Interviewer: The target is a MATH domain-containing protein from Mesangiospermae: MRLQVEFQDVHRLSDGQVKHSSEVFYAGSVWKVSVQAFNDEDPQGRRTLGLFLHRRKAEITDPLRKVHMYVDSREKVTARYQLICPSKREVMVFGSFKQTGTLLPKAPKGWGWRSALLFDELDDLLQNGALRIAAVVQLV

The starting antibody Fv, numbered sequentially along each chain, is: VH: EVQLVESGGGLVQPGGSLRLSCAASGFTLSSYWMHWVRQAPGKGLEWVASIYLYGEVTSYADSVKGRFTISADTSKNTAYLQMNSLRAEDTAVYYCAREKRFAFAYWGQGTLVTVSS VL: DIQMTQSPSSLSASVGDRVTITCRASQSVGYLLAWYQQKPGKAPKLLIYSASYLQSGVPSRFSGSRSGTDFTLTISSLQPEDFATYYCQQLRSAPATFGQGTKVEIK

Backbone model:
């Protein structure tokens, strides 16, 4: 699976606010990416952008189409995954493509890094005003 | 205020087991990467294990794989390191740490584990 | 695994000296490199994260820089409280790895 997302106006996020990508059906699950603003717990700290990958159960909601979607009901799956954020200085990559994969549960809040990116880095991160994230997921 | 407090260290014989605890306050463990880092007497720092609680996403140093298990209990806001089949080379001060921007910004004071006959 | 090589292993300096410690990564870690100070019997203290960002509460005489895979911690004017062991660290790629440390001693 490859999902490319552009998040507009991330510089305007208040602490705790989140933007979600569109959802993508892949291998029996629904996947998305989110970005969320956080304040640092230190008084002189720096604001951060967290990046998260989400997995939830796919539901068949239209019986008239007669389409049988393969639904993965497992609570946890093993996947190789990366979140990729290009910047002017370098391409930042979060996660791992180890052959054995990582065991990932269903997680409405997602998995990721609260401090993946810094607000102070936005001049290097934004391309035409947007934060561009790619998610790559491969079930093992 | 973020605080981490380790406990459970002590003297143990080779082949023995110990369980270390890292009690967290000032934040909720569940959305942070937590780590164990150890330091043998007079030596440098060595990363041991990591957990992201919401998936029990874990990783281990090669030197401890199959012997150590990192876990956490959200109801107690506490991370754990179960150490089995202990060896003399596991003798160290064990720190727990919370990650910020791929660095260890918050550390406990450490708990000493001594593996000796 | 990414190896972190620090130099020097130790140095002697006087109060007021400019001190430079270097760390080389065996592969690219981007800017995701941290520096720590450790005093005997204490936990390490984060000084610098992301190669050059000063952690809250750390004096401005500490600074960090990057050139490719080479990283530098600089203390512009050494103070009595700066005599300690310093470590670099990466977690760009698991496993997290530390340099072997640099002990800064009174001359």
């Amino acid at each position: 699976m490859r999902l490319q997302v552009e998040f507009q106006d991330v510089h305007r996020l208040s602490d705790g606010q989140v933007k979600h990508s569109s959802e993508v059906f892949y291998a029996g699950s629904v996947w998305k990416v989110s970005v969320q603003a956080f304040n640092d717990e230190d008084p002189q700290g720096r604001r951060t952008l967290g990046l998260f990958l989400h997995r939830r159960k796919a539901e068949i909601t239209d019986p008239l189409r007669k389409v049988h979607m393969y639904v993965d009901s497992r609570e946890k799956v093993t996947a190789r995954y990366q979140l990729i954020c290009p910047s002017k200085r370098e391409v930042m990559v979060f996660g791992s493509f180890k052959q054995t994969g990582t065991l990932l549960p269903k997680a409405p809040k997602g998995w990721g890094w609260r401090s993946a990116l810094l607000f102070d880095e936005l001049d290097d991160l934004l391309q035409n005003g947007a934060l561009r994230i790619a998610a790559v997921v491969q079930l093992v | 205020e973020v605080q981490l407090v380790e406990s459970g260290g002590g003297l143990v014989q080779p082949g023995g087991s110990l369980r270390l605890s890292c009690a967290a306050s000032g934040f909720t463990l569940s959305s942070y990467w937590m780590h164990w880092v150890r330091q043998a007497p007079g030596k440098g720092l060595e990363w041991v294990a990591s957990i992201y609680l919401y998936g029990e996403v874990t990783s281990y140093a090669d030197s401890v794989k199959g012997r150590f298990t990192i876990s956490a209990d959200t109801s107690k806001n506490t991370a754990y390191l179960q150490m089995n089949s202990l060896r003399a080379e596991d003798t160290a001060v064990y720190y727990c740490a919370r990650e910020k921007r791929f660095a260890f910004a918050y550390w406990g004071q450490g708990t000493l584990v001594t593996v000796s006959s | 695994d990414i190896q972190m090589t620090q130099s020097p292993s130790s140095l002697s300096a006087s109060v007021g000296d400019r001190v430079t410690i270097t760390c080389r990564a065996s592969q690219s870690v981007g800017y995701l490199l941290a520096w720590y100070q450790q005093k005997p019997g204490k936990a390490p203290k984060l000084l610098i994260y992301s190669a050059s960002y000063l952690q809250s509460g750390v004096p401005s005489r500490f600074s960090g820089s990057r050139s490719g895979t080479d990283f530098t911690l600089t203390i512009s004017s050494l103070q009595p409280e700066d005599f300690a062991t310093y470590y670099c660290q990466q977690l760009r790629s698991a496993p997290a790895t530390f340099g072997q440390g640099t002990k800064v001693e009174i001359k």

Designer: Every structure and outcome here is a computed prediction about the binding interface, not a measurement.

Interviewer: Would you expect light R92→L to loosen the binder's hold on the target?

Designer: Yes, the predicted hold is far looser. Light R92, in CDR-L3, only grazes target V91 and V93. Leucine might seem a natural partner for two valines, yet the candidate has no reliable placement on the target. Such faint contacts don't explain so large a loss. The starting design remains the current lead.

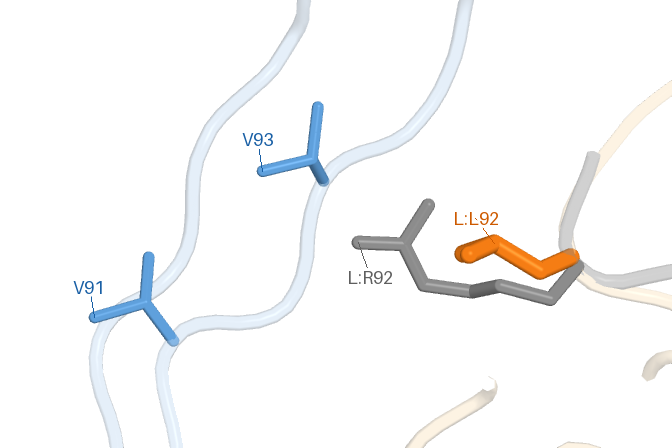
Light R92→L is laid onto the earlier pose near target V91 and V93, with the old side chain gray, the new one orange and target residues blue. Here and below, any dashes link polar atoms that lie close in one sampled model; the text counts only contacts that most of the models share.

Interviewer: Is predicted binding better after heavy V57→Q + light Y31→F, or not?

Designer: Better, yes, and this candidate becomes the current lead. In CDR-H2, heavy V57 rests against target T102. Glutamine keeps that contact and reaches target Y81, touching it and forming a hydrogen bond. In CDR-L1, light F31 lies against target R89 and E90 as the tyrosine does, though without the backbone hydrogen bond to E90. The longer, polar glutamine plausibly helps, but neither edit can take the credit alone.

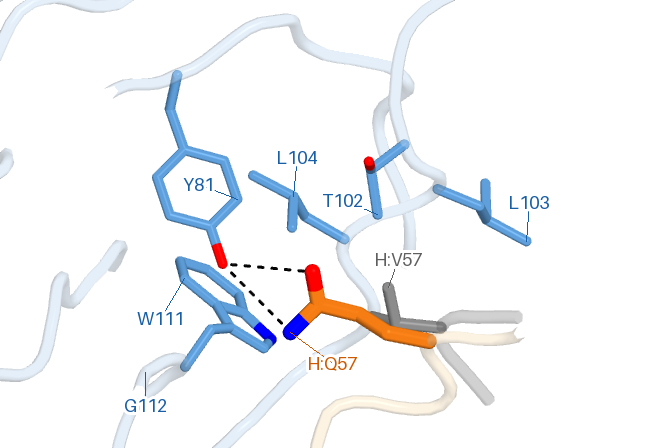
Heavy V57→Q is shown with target Y81, T102 and W111.

Interviewer: Does the heavy E99→I + light Y53→R candidate lose predicted affinity?

Designer: Yes, a great deal, so both edits are dropped. In the current lead, heavy E99 in CDR-H3 just brushes target W113, while light Y53 in CDR-L2 sits against target R46 and L118. The candidate's pose is too uncertain to read new contacts from, and the pair doesn't reveal which edit is responsible.

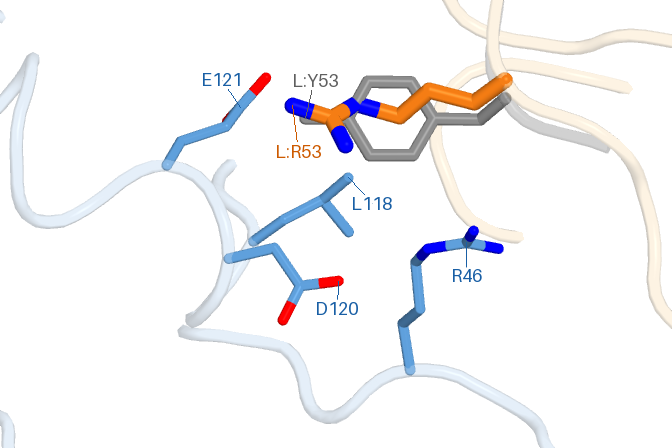
Light Y53→R is overlaid on the earlier pose beside target R46, L118, D120 and E121.

Interviewer: What does light A94→F do to the computed affinity?

Designer: It lowers it sharply, and the alanine stays. Light A94, in CDR-L3, has no consistent target contact, and the phenylalanine hardly reaches target K98. Heavy R101 gains contact with target S115 and A116, so the contacts leave the loss unexplained. Perhaps the loop accommodates a bulky ring poorly.

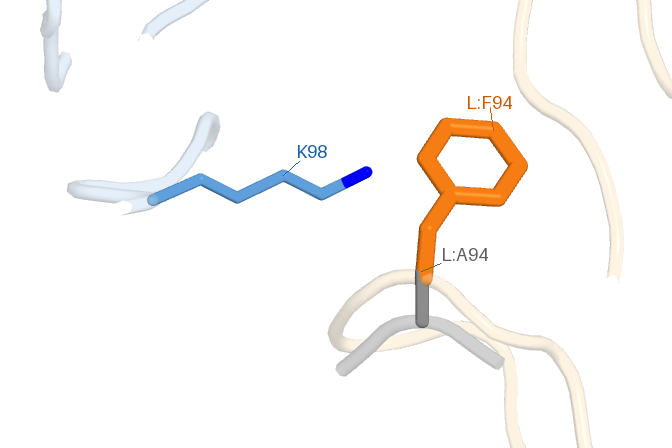
Light A94→F is shown with target K98.

Interviewer: How does heavy G55→R + heavy K100→H fare against the current lead?

Designer: It is predicted to fare far worse, and neither edit is kept. Heavy G55, in CDR-H2, lightly touches target L103, P105 and W111, and heavy K100, in CDR-H3, forms a salt bridge with target D40. No dependable bound arrangement emerges for the candidate. Arginine could crowd the loop, and a mostly neutral histidine could forfeit the bridge, but both are inferences.

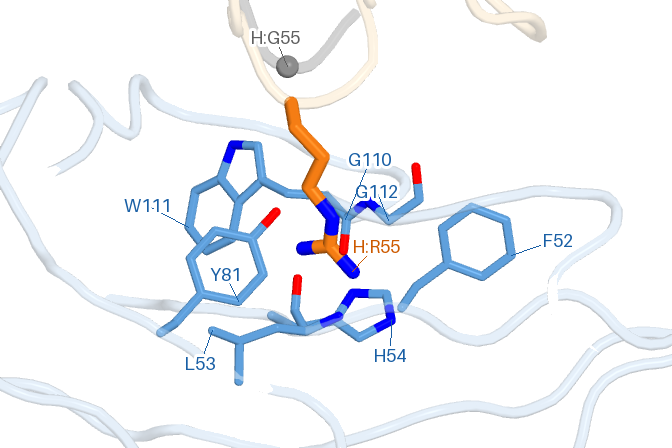
Heavy G55→R is laid onto the earlier pose near target F52, Y81 and W111.

Interviewer: Would you expect light S93→D to loosen the hold?

Designer: No, the modelled hold tightens, and this candidate becomes the current lead. Light S93, in CDR-L3, has no stable partner on the target. Aspartate forms a hydrogen bond with target S96 and a salt bridge with target K98, while neighboring light A94 settles against target Q99. A negative charge seems to suit this polar, lysine-bearing target loop.

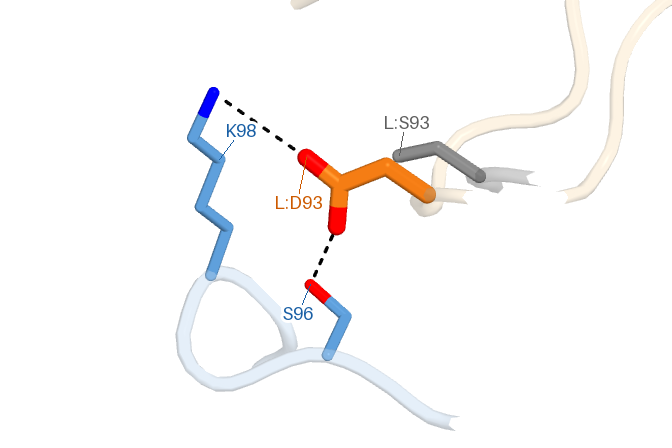
Light S93→D is shown with target S96 and K98.

Interviewer: Is modelled binding better after light Y53→R alone, or not?

Designer: No, it's far worse, so the tyrosine stays. Its ring lies against target R46 and L118. Arginine keeps the L118 contact and forms salt bridges with target D120 and E121, but brings a positive charge close to R46. Among other shifts, heavy Y32 loses its hydrogen bond to target E41, and heavy K100 trades target D40 for D42. Repulsion and rearrangement may outweigh the new bridges.

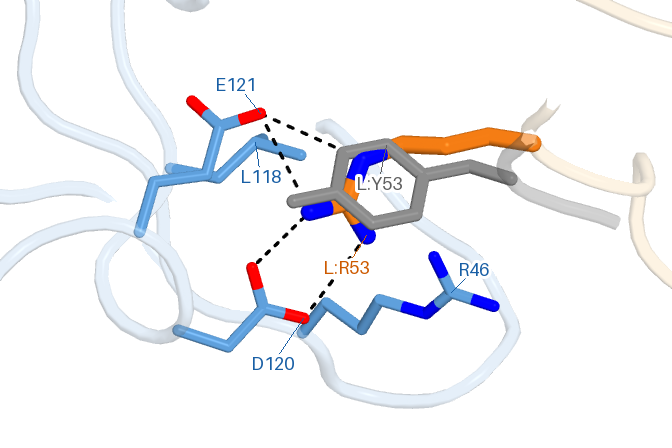
Light Y53→R is shown with target R46, L118, D120 and E121.

Interviewer: Does the heavy E56→D candidate lose affinity in the prediction?

Designer: Yes, it does, and the current lead stands. Both acids at this CDR-H2 position form a salt bridge with target K76, and aspartate also touches target P105. The backbone of light L54 gains a hydrogen bond to target R46, but light L32, R92 and A94 lose their packing against target F94, V93 and Q99, respectively. Holding the bridge with a shorter side chain may shift the whole binder.

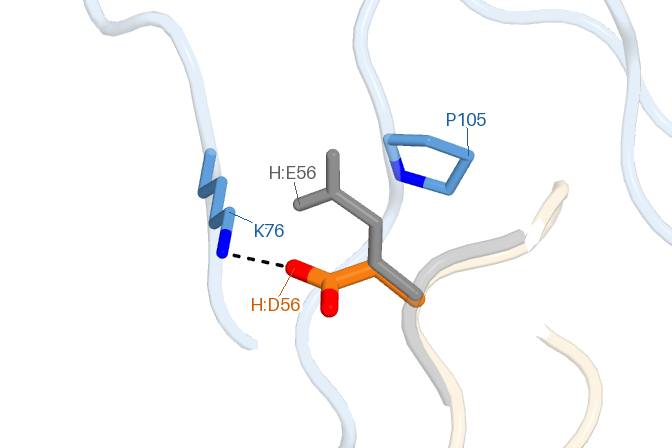
Heavy E56→D is shown with target K76 and P105.

Interviewer: What does heavy G55→R by itself do to predicted affinity?

Designer: It lowers it greatly, and the edit is discarded. In the current lead, the glycine's backbone hydrogen-bonds to target W111. With arginine, the binder cannot be placed with any certainty, even with heavy K100 intact. This turn probably needs glycine's small size or backbone freedom.

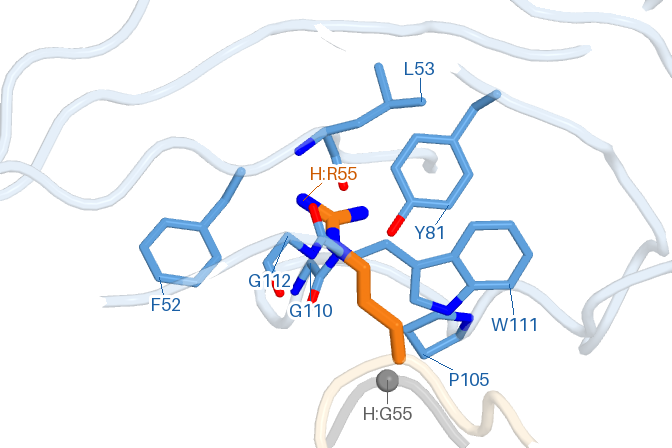
Heavy G55→R is overlaid on the earlier pose near target Y81, P105 and W111.

Interviewer: Briefly, how does heavy E56→D + heavy Q57→I compare with the current lead?

Designer: It fares far worse in the prediction, so neither edit carries forward. Aspartate again keeps the bridge to target K76. Heavy Q57 hydrogen-bonds to target Y81 and nestles against Y81, T102 and W111, whereas isoleucine contacts target L104 and W111 and cannot make that bond. Since the aspartate alone costs less, losing the glutamine probably adds to the damage.

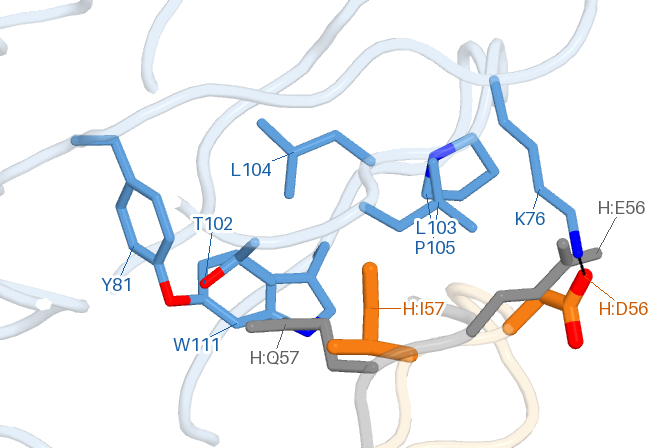
Heavy E56→D + heavy Q57→I is shown with target K76, Y81, T102, L104 and W111.

Interviewer: Would you expect heavy W33→E to weaken the binder's grip?

Designer: Yes, the predicted grip is much weaker, and the tryptophan stays. Heavy W33, in CDR-H1, hydrogen-bonds to the backbone of target G112 and presses against target W113. The glutamate candidate yields no trustworthy pose. Glutamate has neither the broad ring nor its hydrogen-bond donor, which likely accounts for the loss.

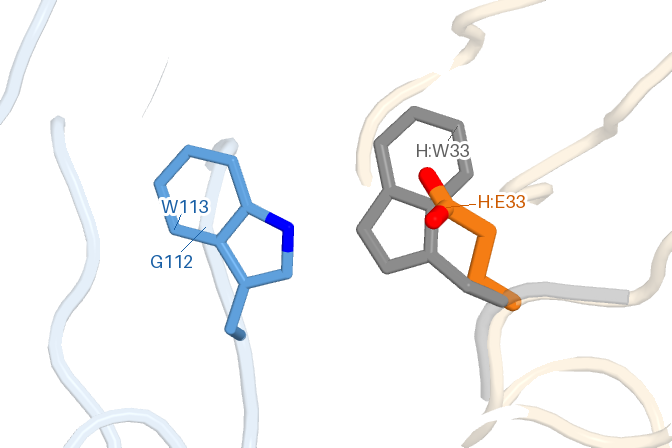
Heavy W33→E is laid onto the earlier pose beside target G112 and W113.

Interviewer: Is computed binding better after heavy S31→D, or not?

Designer: No, it's worse, and the current lead is unchanged. Heavy S31, in CDR-H1, only skims target R114. Aspartate makes a salt bridge with target K109, while light L32 comes away from target F94. These contacts don't clearly explain the drop, though a salt bridge may not repay the cost of stripping water from its charges.

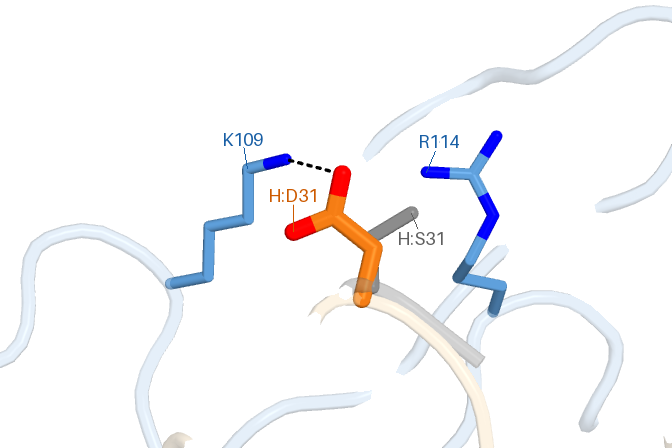
Heavy S31→D is shown with target K109 and R114.

Interviewer: Does the light G30→S candidate lose predicted affinity?

Designer: No, it is about the same, so the current lead stays. Light G30, in CDR-L1, scarcely meets target E90, and serine hydrogen-bonds to it. Heavy Y52 gains a hydrogen bond to the backbone of target G110, while light L32 again leaves target F94. The changes may cancel, and losing that F94 contact evidently need not make a candidate worse.

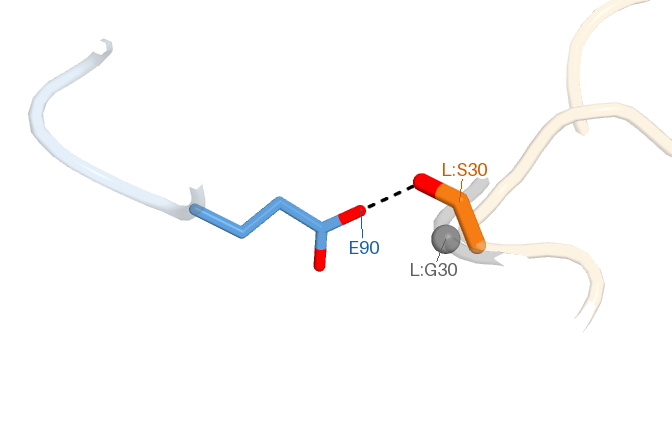
Light G30→S is shown with target E90.

Interviewer: What does light D93→Q do to the expected affinity?

Designer: It lowers it steeply, so the aspartate is retained. The hydrogen bond to target S96 and the salt bridge with target K98 disappear, and glutamine finds no lasting partner. Light L32, R92 and A94 also lose their packing, although hydrogen bonds form elsewhere. With serine and glutamine both behind aspartate, the charge appears to matter more than polarity alone.

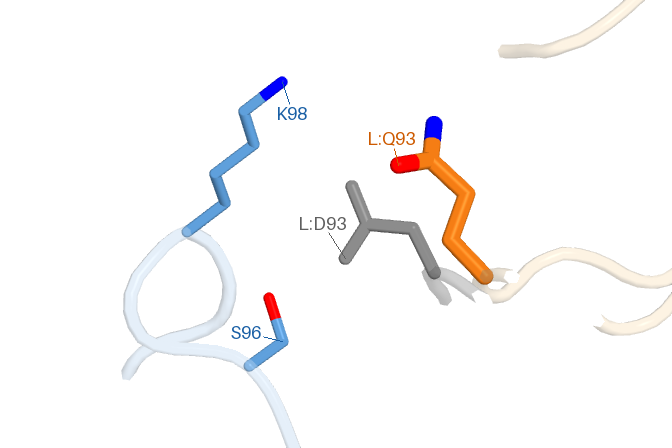
Light D93→Q is shown with target S96 and K98.

Interviewer: Which design is best overall?

Designer: The one carrying heavy V57→Q + light Y31→F + light S93→D. It is predicted to bind far better than the start, with moderate confidence in its interface. Its sequence is: VH: EVQLVESGGGLVQPGGSLRLSCAASGFTLSSYWMHWVRQAPGKGLEWVASIYLYGEQTSYADSVKGRFTISADTSKNTAYLQMNSLRAEDTAVYYCAREKRFAFAYWGQGTLVTVSS VL: DIQMTQSPSSLSASVGDRVTITCRASQSVGFLLAWYQQKPGKAPKLLIYSASYLQSGVPSRFSGSRSGTDFTLTISSLQPEDFATYYCQQLRDAPATFGQGTKVEIK

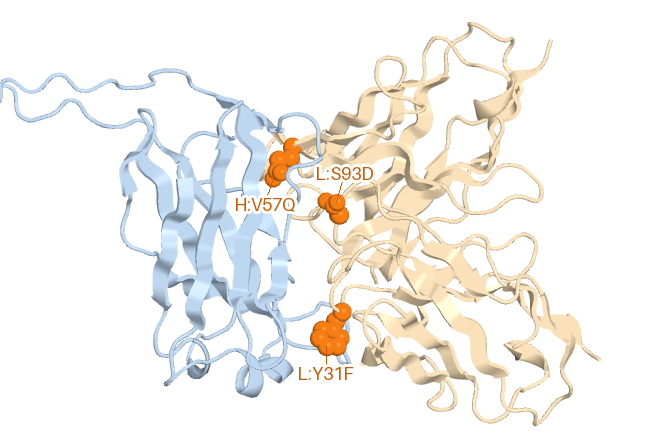
The whole final complex is shown with the target pale blue, the binder pale orange and side chains that differ from the start as orange spheres.

Interviewer: What does this target want from a binder?

Designer: The predictions favor aspartate at light 93, facing target S96 and K98. In CDR-H2, they favor glycine at heavy 55 beside target W111, glutamate's reach at heavy 56 toward target K76, and probably a hydrogen-bonding glutamine at heavy 57 for target Y81. Aromatic rings are preferred to the charged replacements tried at heavy 33, against target W113, and light 53, against target R46 and L118. Light F31 belongs to the best design, but its own contribution is unknown.

The modelled interface also pairs heavy R98, K100 and R101 with target E41, D40 and E121, respectively, and sets heavy F102 against target F94 and W113, though no candidate tests those positions singly.

The predictions disfavor arginine at heavy 55 or light 53, phenylalanine at light 94, leucine at light 92, glutamine at light 93, an acid at heavy 31 or 33, and a shorter acid at heavy 56. They favor a new salt bridge where the surrounding contacts survive alongside it.